Designing an antibody Fv against a DUF2218 domain-containing protein

The chemical problem at this site is that charged and nonpolar groups lie close together. A helix presents arginines and an aspartate among small and hydrophobic residues, while nearby strands and loops mix aliphatic side chains, carboxylates and glycines. A binder has to cover the nonpolar parts without taking water from polar groups that it cannot supply with a new partner.

The target is a DUF2218 domain-containing protein from Actinomycetes, and the sequence may represent only one domain of it. Every structure and binding effect described here is a computational prediction, not a measurement.

Target sequence: MTQQSFRQTANVTIDRPARYGKQLASHIGHKVTVDTVDNGWIAHIAGGLGSITPQASTLDLVAEGVDDASLERIKDVLERHLRKFAGELDIKVDWS

Starting Fv: VH: QVQLVQSGAEVKKPGSSVKVSCKASGYTFTFEFFHWVRQAPGQGLEWIGYIFPEEDKTEYNQKFKDKATITADESTNTAYMELSSLRSEDTAVYYCARLTFLYGYWGQGTLVTVSS VL: DIQMTQSPSTLSASVGDRVTITCSASSSVTYVHWYQQKPGKAPKLLIYTTSNLQSGVPARFSGSGSGTEFTLTISSLQPDDFATYYCHQLGSWPYTFGQGTKVEVK

The predicted pose of the binder on its target:
């Protein structure tokens, strides 16, 4: 009751999800540890995890924090860097 | 390999202040929380607070809000904690730490002794 | 504040014993970490997120629990395991540790 889940997901519709996913993971990997897994990458951000999973037409992001502050920092880092690479694309990042 | 190296032990008089440093090496600390934890002699661990240097965002345990001031210098990858108005009850080992749900990296600790 | 209460505070045991330490939270927490601390040393992470063994930690250590009740188990105590153990929650301010459990030679 007093403990809440610190996990949110965004399924970002984007052209060439695998390309942008790899670019996002590679760039963030200069600043944090990034593990390569079967279908994407897991970045170690702000005390938690940011998962980057390309699908057919979306780039799926999962943010998992140790608390609310951690969760918000992971979401911000993932979103800011994706927008940087997708600069001219009109992407929507809706966390749920 | 992340290392957290703290400044050396301090002996201080009541009423004075002390500033403990914690230098991170092996990684930048741009997207990381840095925590401070104390352990009084023969006692358990108490969380003091954290800083997220990229936003210069701090949060404190209310018990220490008027005692501790946490800062950071990204250019040197160093976090600081200043303890003010020292009393004998402030005698403790002070640790800096990166506390995550996948790992916990701790500095070696800094003994602060407050005595006349 | 979420209080983390460990039981027992002190435990006398012999090499080879099965050791169980519990940690009770005053309200529900998602997970706990377990730390080992030896005199003069910083705490060392053993178990993260309740049940996951940290790299390099022997398989005799295990963790379990949920909600308000969590357990650290050492299946067969070894000489290197005499130490103080702390549970720790990060999910709610202020972050809190249990008061510690000292495991000492019987």
């Amino acid at each position: 009751m007093t403990q809440q889940s610190f996990r949110q997901t965004a399924n970002v519709t984007i052209d060439r999800p695998a390309r942008y996913g790899k670019q996002l993971a590679s760039h963030i990997g200069h600043k944090v540890t990034v593990d390569t897994v079967d279908n994407g990458w897991i970045a170690h951000i702000a005390g938690g995890l940011g998962s980057i999973t390309p699908q057919a037409s979306t780039l799926d992001l999962v943010a998992e924090g140790v608390d609310d502050a951690s969760l918000e920092r992971i979401k911000d880092v993932l979103e800011r860097h994706l927008r940087k690479f997708a600069g001219e694309l009109d992407i929507k990042v809706d966390w749920s | 390999q992340v290392q957290l190296v703290q400044s050396g032990a301090e002996v201080k008089k009541p009423g004075s202040s002390v500033k403990v440093s914690c230098k991170a090496s092996g990684y930048t600390f741009t997207f990381e929380f840095f925590h401070w934890v104390r352990q009084a002699p023969g006692q358990g661990l108490e969380w003091i607070g954290y800083i997220f240097p990229e936003e210069d965002k701090t949060e404190y345990n209310q018990k220490f809000k008027d005692k501790a001031t946490i800062t950071a210098d990204e250019s040197t990858n160093t976090a600081y904690m200043e303890l003010s108005s020292l009393r004998s009850e402030d005698t403790a080992v002070y640790y800096c730490a990166r506390l995550t749900f996948l790992y916990g990296y701790w500095g070696q600790g800094t003994l602060v002794t407050v005595s006349s | 504040d979420i209080q983390m209460t460990q039981s027992p505070s002190t435990l006398s045991a012999s090499v080879g014993d099965r050791v169980t330490i519990t940690c009770s939270a005053s309200s529900s927490v998602t997970y706990v970490h377990w730390y080992q601390q030896k005199p003069g040393k910083a705490p060392k992470l053993l178990i993260y997120t309740t049940s996951n063994l940290q790299s390099g930690v022997p398989a005799r250590f295990s963790g379990s629990g949920s909600g308000t009740e969590f357990t650290l188990t050492i299946s067969s105590l070894q000489p290197d395991d005499f130490a103080t153990y702390y549970c720790h929650q990060l999910g709610s301010w202020p972050y809190t540790f249990g008061q510690g459990t000292k495991v000492e030679v019987k």

Numbering runs sequentially along each chain and follows no antibody scheme. Binder residues are labelled heavy or light. Each trial mutates the best design so far, called the incumbent, and is compared with it.

Trial 1. Heavy E55D is predicted to be advantageous and becomes the incumbent. In CDR-H2, the glutamate lies against R73 of the target helix and forms a salt bridge with it. Aspartate keeps the salt bridge but gives up the side-chain packing, and heavy F33 loses contact with target A69. The gain may come from holding the same charge pair with a shorter, less flexible side chain.

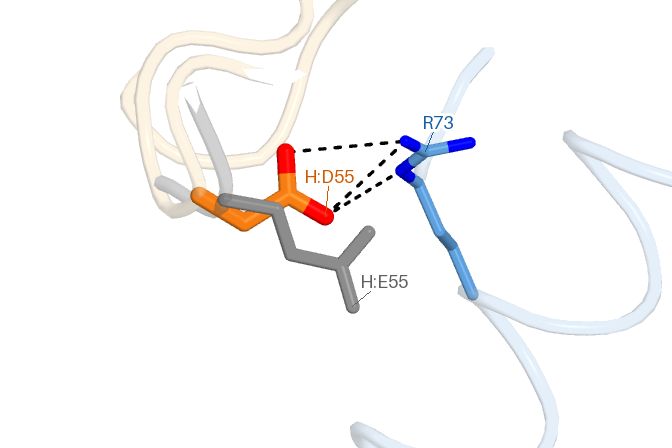
Heavy E55D near target R73, with the old side chain in gray, the new one in orange and target residues in blue. Throughout, dashed lines are the polar contacts of just the one model drawn; the text goes by what most predictions agree on, which may be fewer bonds.

Trial 2. With heavy E32N, the modelled interface deteriorates sharply, and the incumbent stays. The CDR-H1 glutamate hydrogen bonds to the backbone of G47 in a target loop. With asparagine, the binder cannot be placed reliably on the target. A shorter, neutral amide may be unable to reproduce the carboxylate's bond.

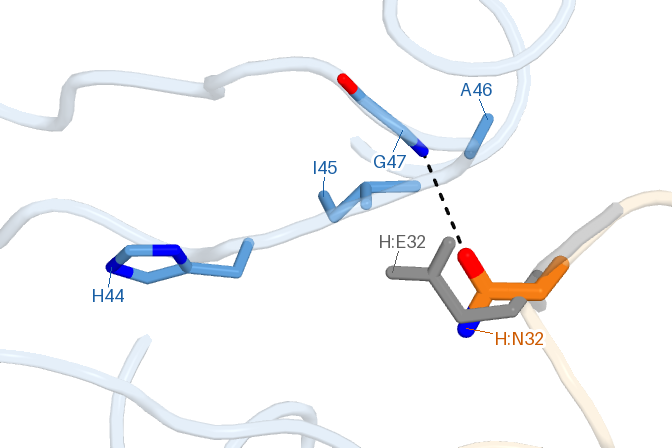
Heavy E32N beside target H44, I45, A46 and G47.

Trial 3. Heavy E32S ranks far worse and is discarded. Serine is shorter still, and again a complex with a hydrogen bond to target G47 gives way to an uncertain one. Polarity alone seems insufficient here, although these substitutions do not separate the need for reach from the need for charge.

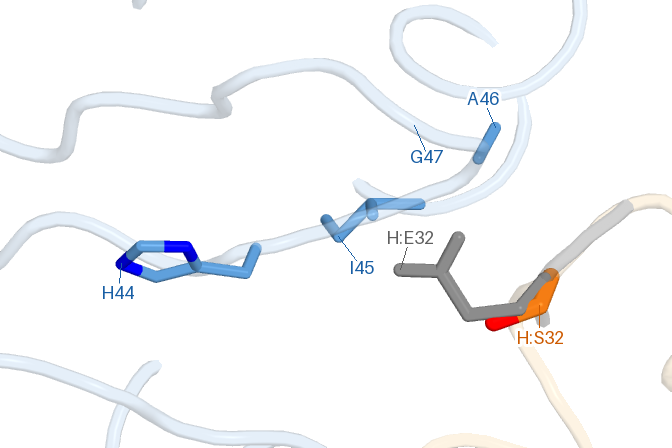
Heavy E32S with target residues H44 to G47.

Trial 4. Light L90R is predicted to be severely damaging, so leucine remains. This CDR-L3 residue only grazes target V66 and D67. An arginine might look like a partner for that aspartate, but the mutant has no dependable binding mode. The leucine's slight contacts do not explain so large a loss; possibly a long, charged side chain disturbs the packing of the binder's own loops.

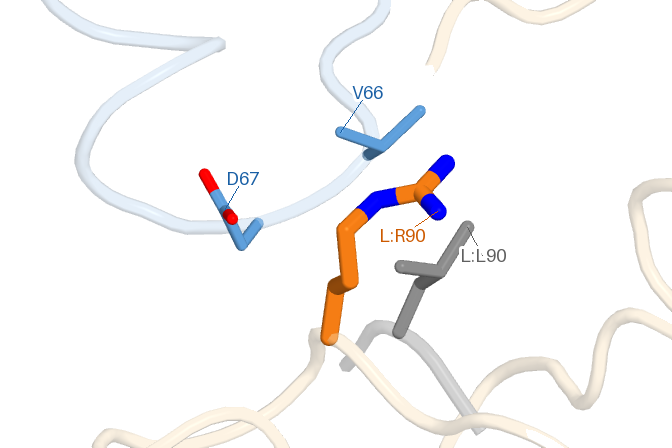
Light L90R near target V66 and D67.

Trial 5. Heavy F31G underperforms badly in silico and is dropped. The CDR-H1 phenylalanine rests against target K31, V32 and V77, while its backbone hydrogen bonds to that of target A46. The glycine variant has no trustworthy placement. Glycine can make the same backbone bond in principle, so the likely costs are the missing hydrophobic side chain and a looser loop.

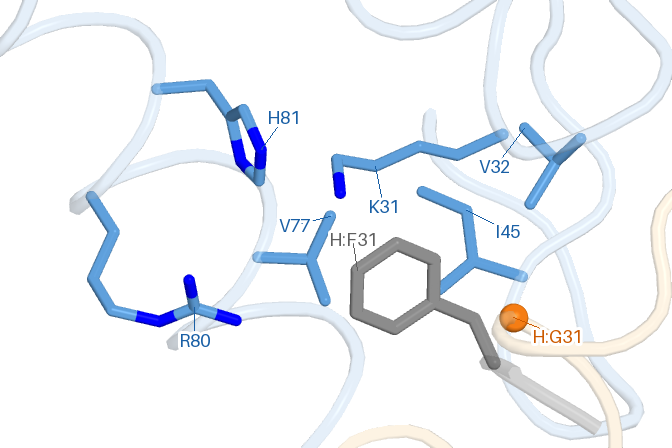
Heavy F31G among target K31, V32, I45, V77, R80 and H81.

Trial 6. Light Y95D ranks worse, leaving the incumbent in place. The CDR-L3 tyrosine hydrogen bonds to target D67, whereas the aspartate variant leaves the docking uncertain. The mutation removes a hydrogen bond donor and introduces a negative charge near an acidic residue, and either could account for the decline.

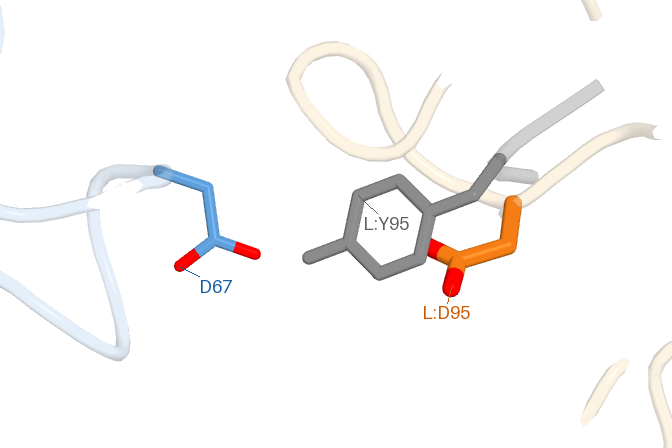
Light Y95D with target D67.

Trial 7. Heavy Y27L + light L90F makes the modelled interface much worse, and neither mutation is kept. Heavy Y27 in CDR-H1 only brushes target K31 and V32, and light L90 is similarly marginal at target V66 and D67. The double mutant cannot be positioned with confidence. These contacts do not explain the result, and the loss cannot be assigned to either mutation.

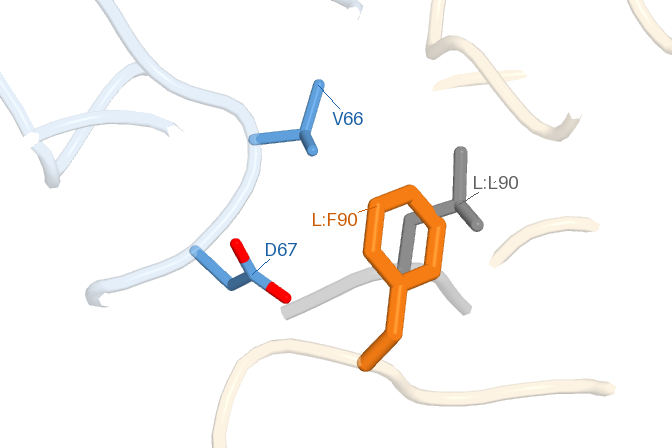
Light L90F next to target V66 and D67.

Trial 8. Heavy F52Y + heavy L102N is predicted to be tolerated, ranking about level with the incumbent, which stays. Tyrosine in CDR-H2 preserves the phenylalanine's contacts with target A46 and R73, as suits a ring of nearly the same shape. In CDR-H3, leucine's hydrophobic contact with target L49 dwindles to a glancing approach of asparagine to target H44 and L49. Heavy F33 regains target A69. Both mutations could be neutral, or their effects could cancel.

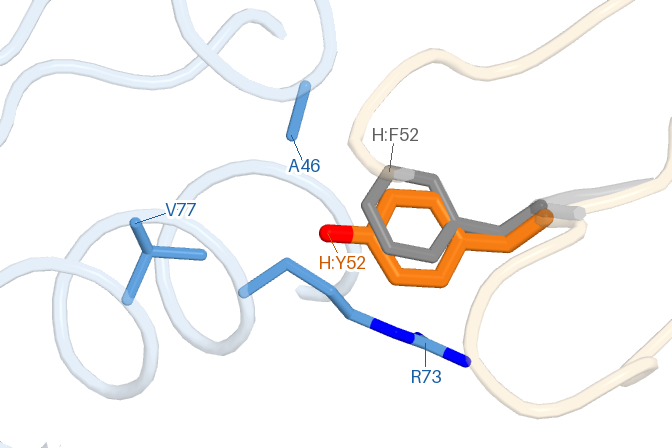
Heavy F52Y with target A46, R73 and V77.

Trial 9. Heavy F31L + heavy F52Y outperforms the incumbent in silico, and both mutations are carried forward. Leucine keeps the contacts with target K31 and V32 and the backbone bond to target A46, but no longer reaches target V77. Tyrosine again lies against target A46 and R73. Heavy F33 recovers target A69, while heavy E54 comes close to the like charge of target D76. Neither mutation is tested alone, so the credit belongs to the pair. Taken with the glycine result, this suggests that heavy position 31 needs hydrophobic bulk but can do without a ring.

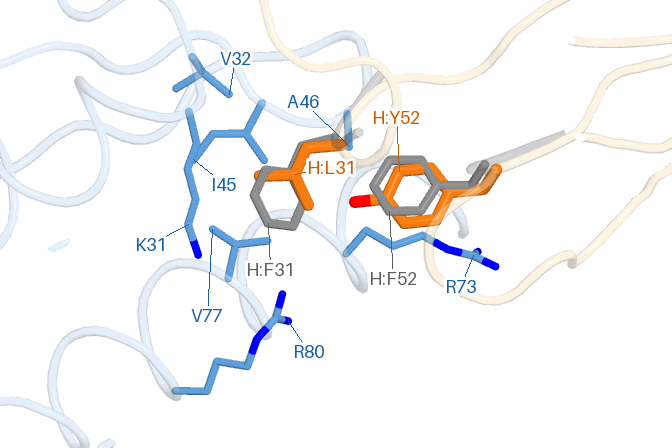
Heavy F31L + heavy F52Y amid target K31, V32, I45, A46, R73, V77 and R80.

Trial 10. Heavy E32N, now on the updated incumbent, ranks far worse and is rejected. The glutamate still bonds to the backbone of target G47, and asparagine once more leaves the complex poorly defined. Changing the neighboring residue to leucine has apparently not eased the requirement at this position.

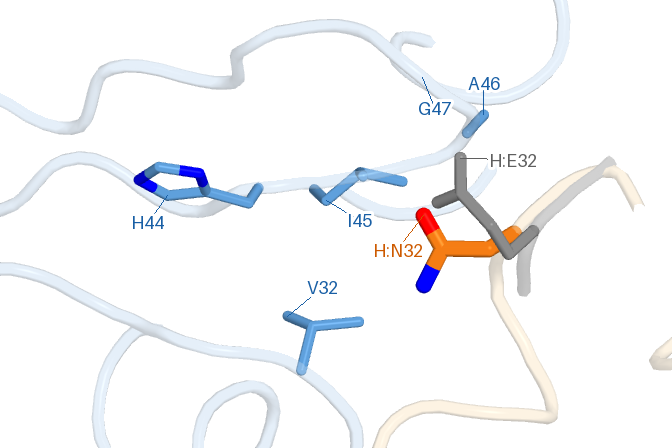
Heavy E32N near target V32 and H44 to G47.

Trial 11. Heavy T28G leaves the modelled interface rated about the same and is not adopted. The CDR-H1 threonine touches target K31 and shares a backbone hydrogen bond with it. Glycine loses the packing but retains the bond. The side chain therefore seems to contribute little here, in contrast to that at heavy position 31.

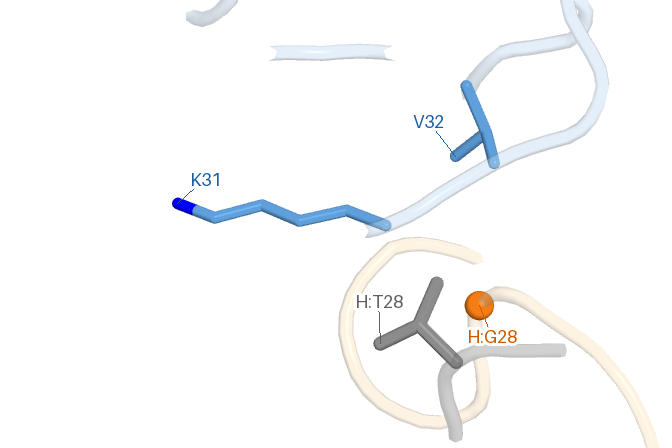
Heavy T28G beside target K31 and V32.

Trial 12. Heavy F101L is predicted to be strongly advantageous and gives a new incumbent. The CDR-H3 phenylalanine lies across target G48, L49, E64, G65 and V66, with a backbone hydrogen bond to target G47. Leucine preserves all of this except the contact with target G65. So small a change in contacts does not explain the size of the gain. One possibility is that a compact, branched side chain settles against these strands more easily than a rigid ring.

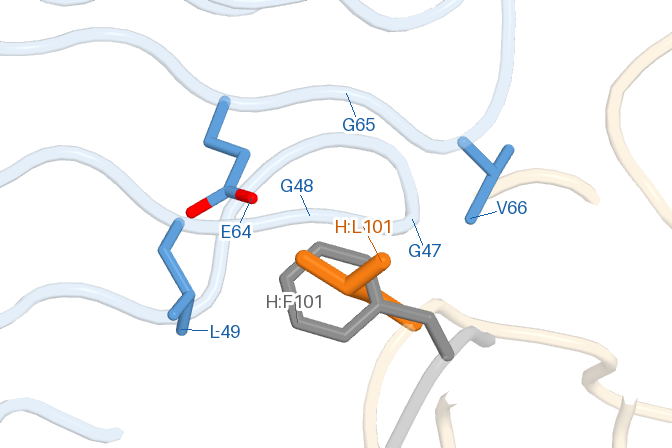
Heavy F101L against target G47, G48, L49, E64, G65 and V66.

Trial 13. Heavy E32N + light T30K underperforms by a wide margin in silico, and the incumbent is retained. The glutamate now bonds to the backbones of target A46 and G47, while asparagine holds no consistent contact. In CDR-L1, threonine's hydrogen bonds with target Q3 and Q4 give way to a lysine that merely skims target Q3, Q4 and S5. Heavy L101 also loses target G48. Since heavy E32N alone is very damaging in earlier predictions, it could explain this result, and the lysine's own effect is unknown.

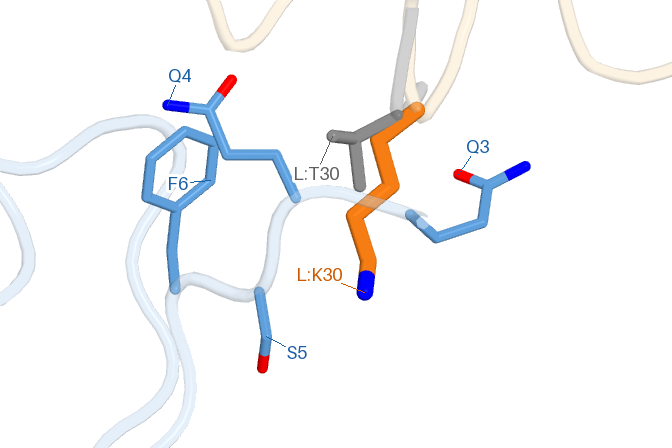
Light T30K by target Q3, Q4, S5 and F6.

Trial 14. Under heavy L101F + light W93M, the modelled interface deteriorates greatly, and both mutations are discarded. Phenylalanine restores the contact with target G65 and keeps the others. The CDR-L3 tryptophan lies against target A69, but methionine finds no stable partner. Heavy Y103 also loses target H44, and light T30 loses its bond to the backbone of target Q4. Undoing the large gain of trial 12 could account for the drop, so the cost of removing the tryptophan remains unclear.

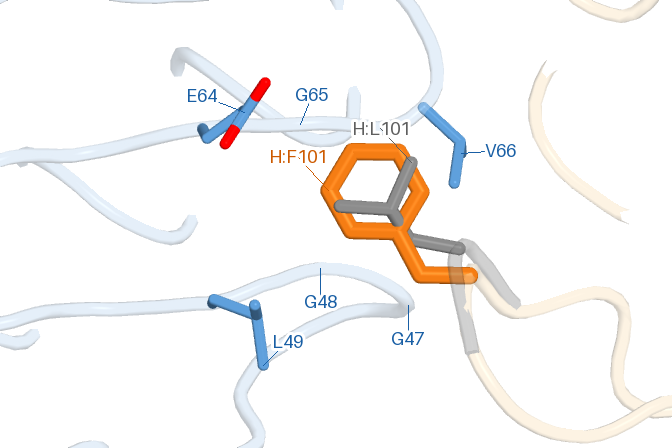
Heavy L101F with target G47 to L49 and E64 to V66.

Trial 15. Heavy K57Y ranks better and becomes the incumbent. The CDR-H2 lysine makes only fleeting contact with target R73, another positive residue. Tyrosine settles against both A69 and R73 on the target helix. Elsewhere, heavy Y50 gains a hydrogen bond to target D67, and heavy T28 shows its backbone bond to target K31 again. The improvement plausibly comes from replacing a like charge with a ring that can cover an alanine and lie alongside an arginine.

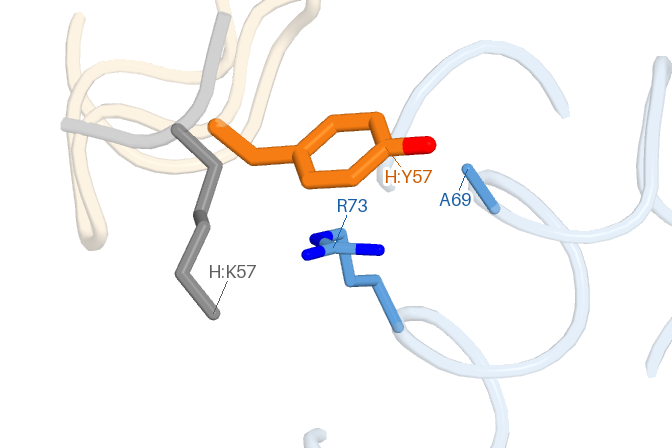
Heavy K57Y next to target A69 and R73.

The best design overall carries heavy F31L + F52Y + E55D + K57Y + F101L, with the light chain unchanged. It ranks far better than the starting Fv, and its interface is predicted with confidence.

Final Fv: VH: QVQLVQSGAEVKKPGSSVKVSCKASGYTFTLEFFHWVRQAPGQGLEWIGYIYPEDDYTEYNQKFKDKATITADESTNTAYMELSSLRSEDTAVYYCARLTLLYGYWGQGTLVTVSS VL: DIQMTQSPSTLSASVGDRVTITCSASSSVTYVHWYQQKPGKAPKLLIYTTSNLQSGVPARFSGSGSGTEFTLTISSLQPDDFATYYCHQLGSWPYTFGQGTKVEVK

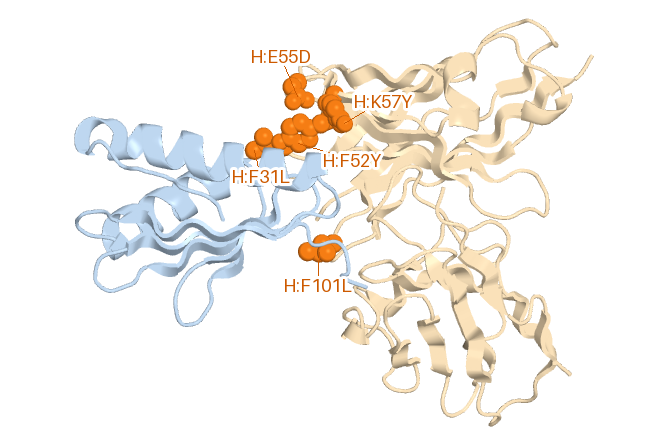
The whole final complex, with the target in pale blue, the binder in pale orange and the side chains that differ from the start as orange spheres.

The predictions favor a binder that engages the backbone of the target loop at A46 and G47. Heavy L31 and L101 do so through their own backbones, and heavy E32 through its side chain. Glutamate is preferred at heavy position 32, where both asparagine and serine rank far worse. At heavy position 101, leucine is clearly favored over phenylalanine. Heavy position 31 appears to need a hydrophobic side chain and accommodates leucine, whereas heavy position 28 tolerates glycine.

Along the target helix, the models favor acids and aromatic rings. Heavy D55 pairs with target R73 and ranks above glutamate, while heavy F33, Y52 and Y57 cover the same arginine and nearby small residues. Heavy E54 pairs with target R80, though it sits near target D76 and is untested. Target D67 takes hydrogen bonds from heavy Y50, light W93 and light Y95, which suggests keeping neutral donors around it.

The predictions argue against an acid at light position 95, arginine at light position 90, glycine at heavy position 31 and lysine beside target R73. They also caution against equating more contact with better fit, since both aspartate at heavy position 55 and leucine at heavy position 101 rank better while touching less of the target.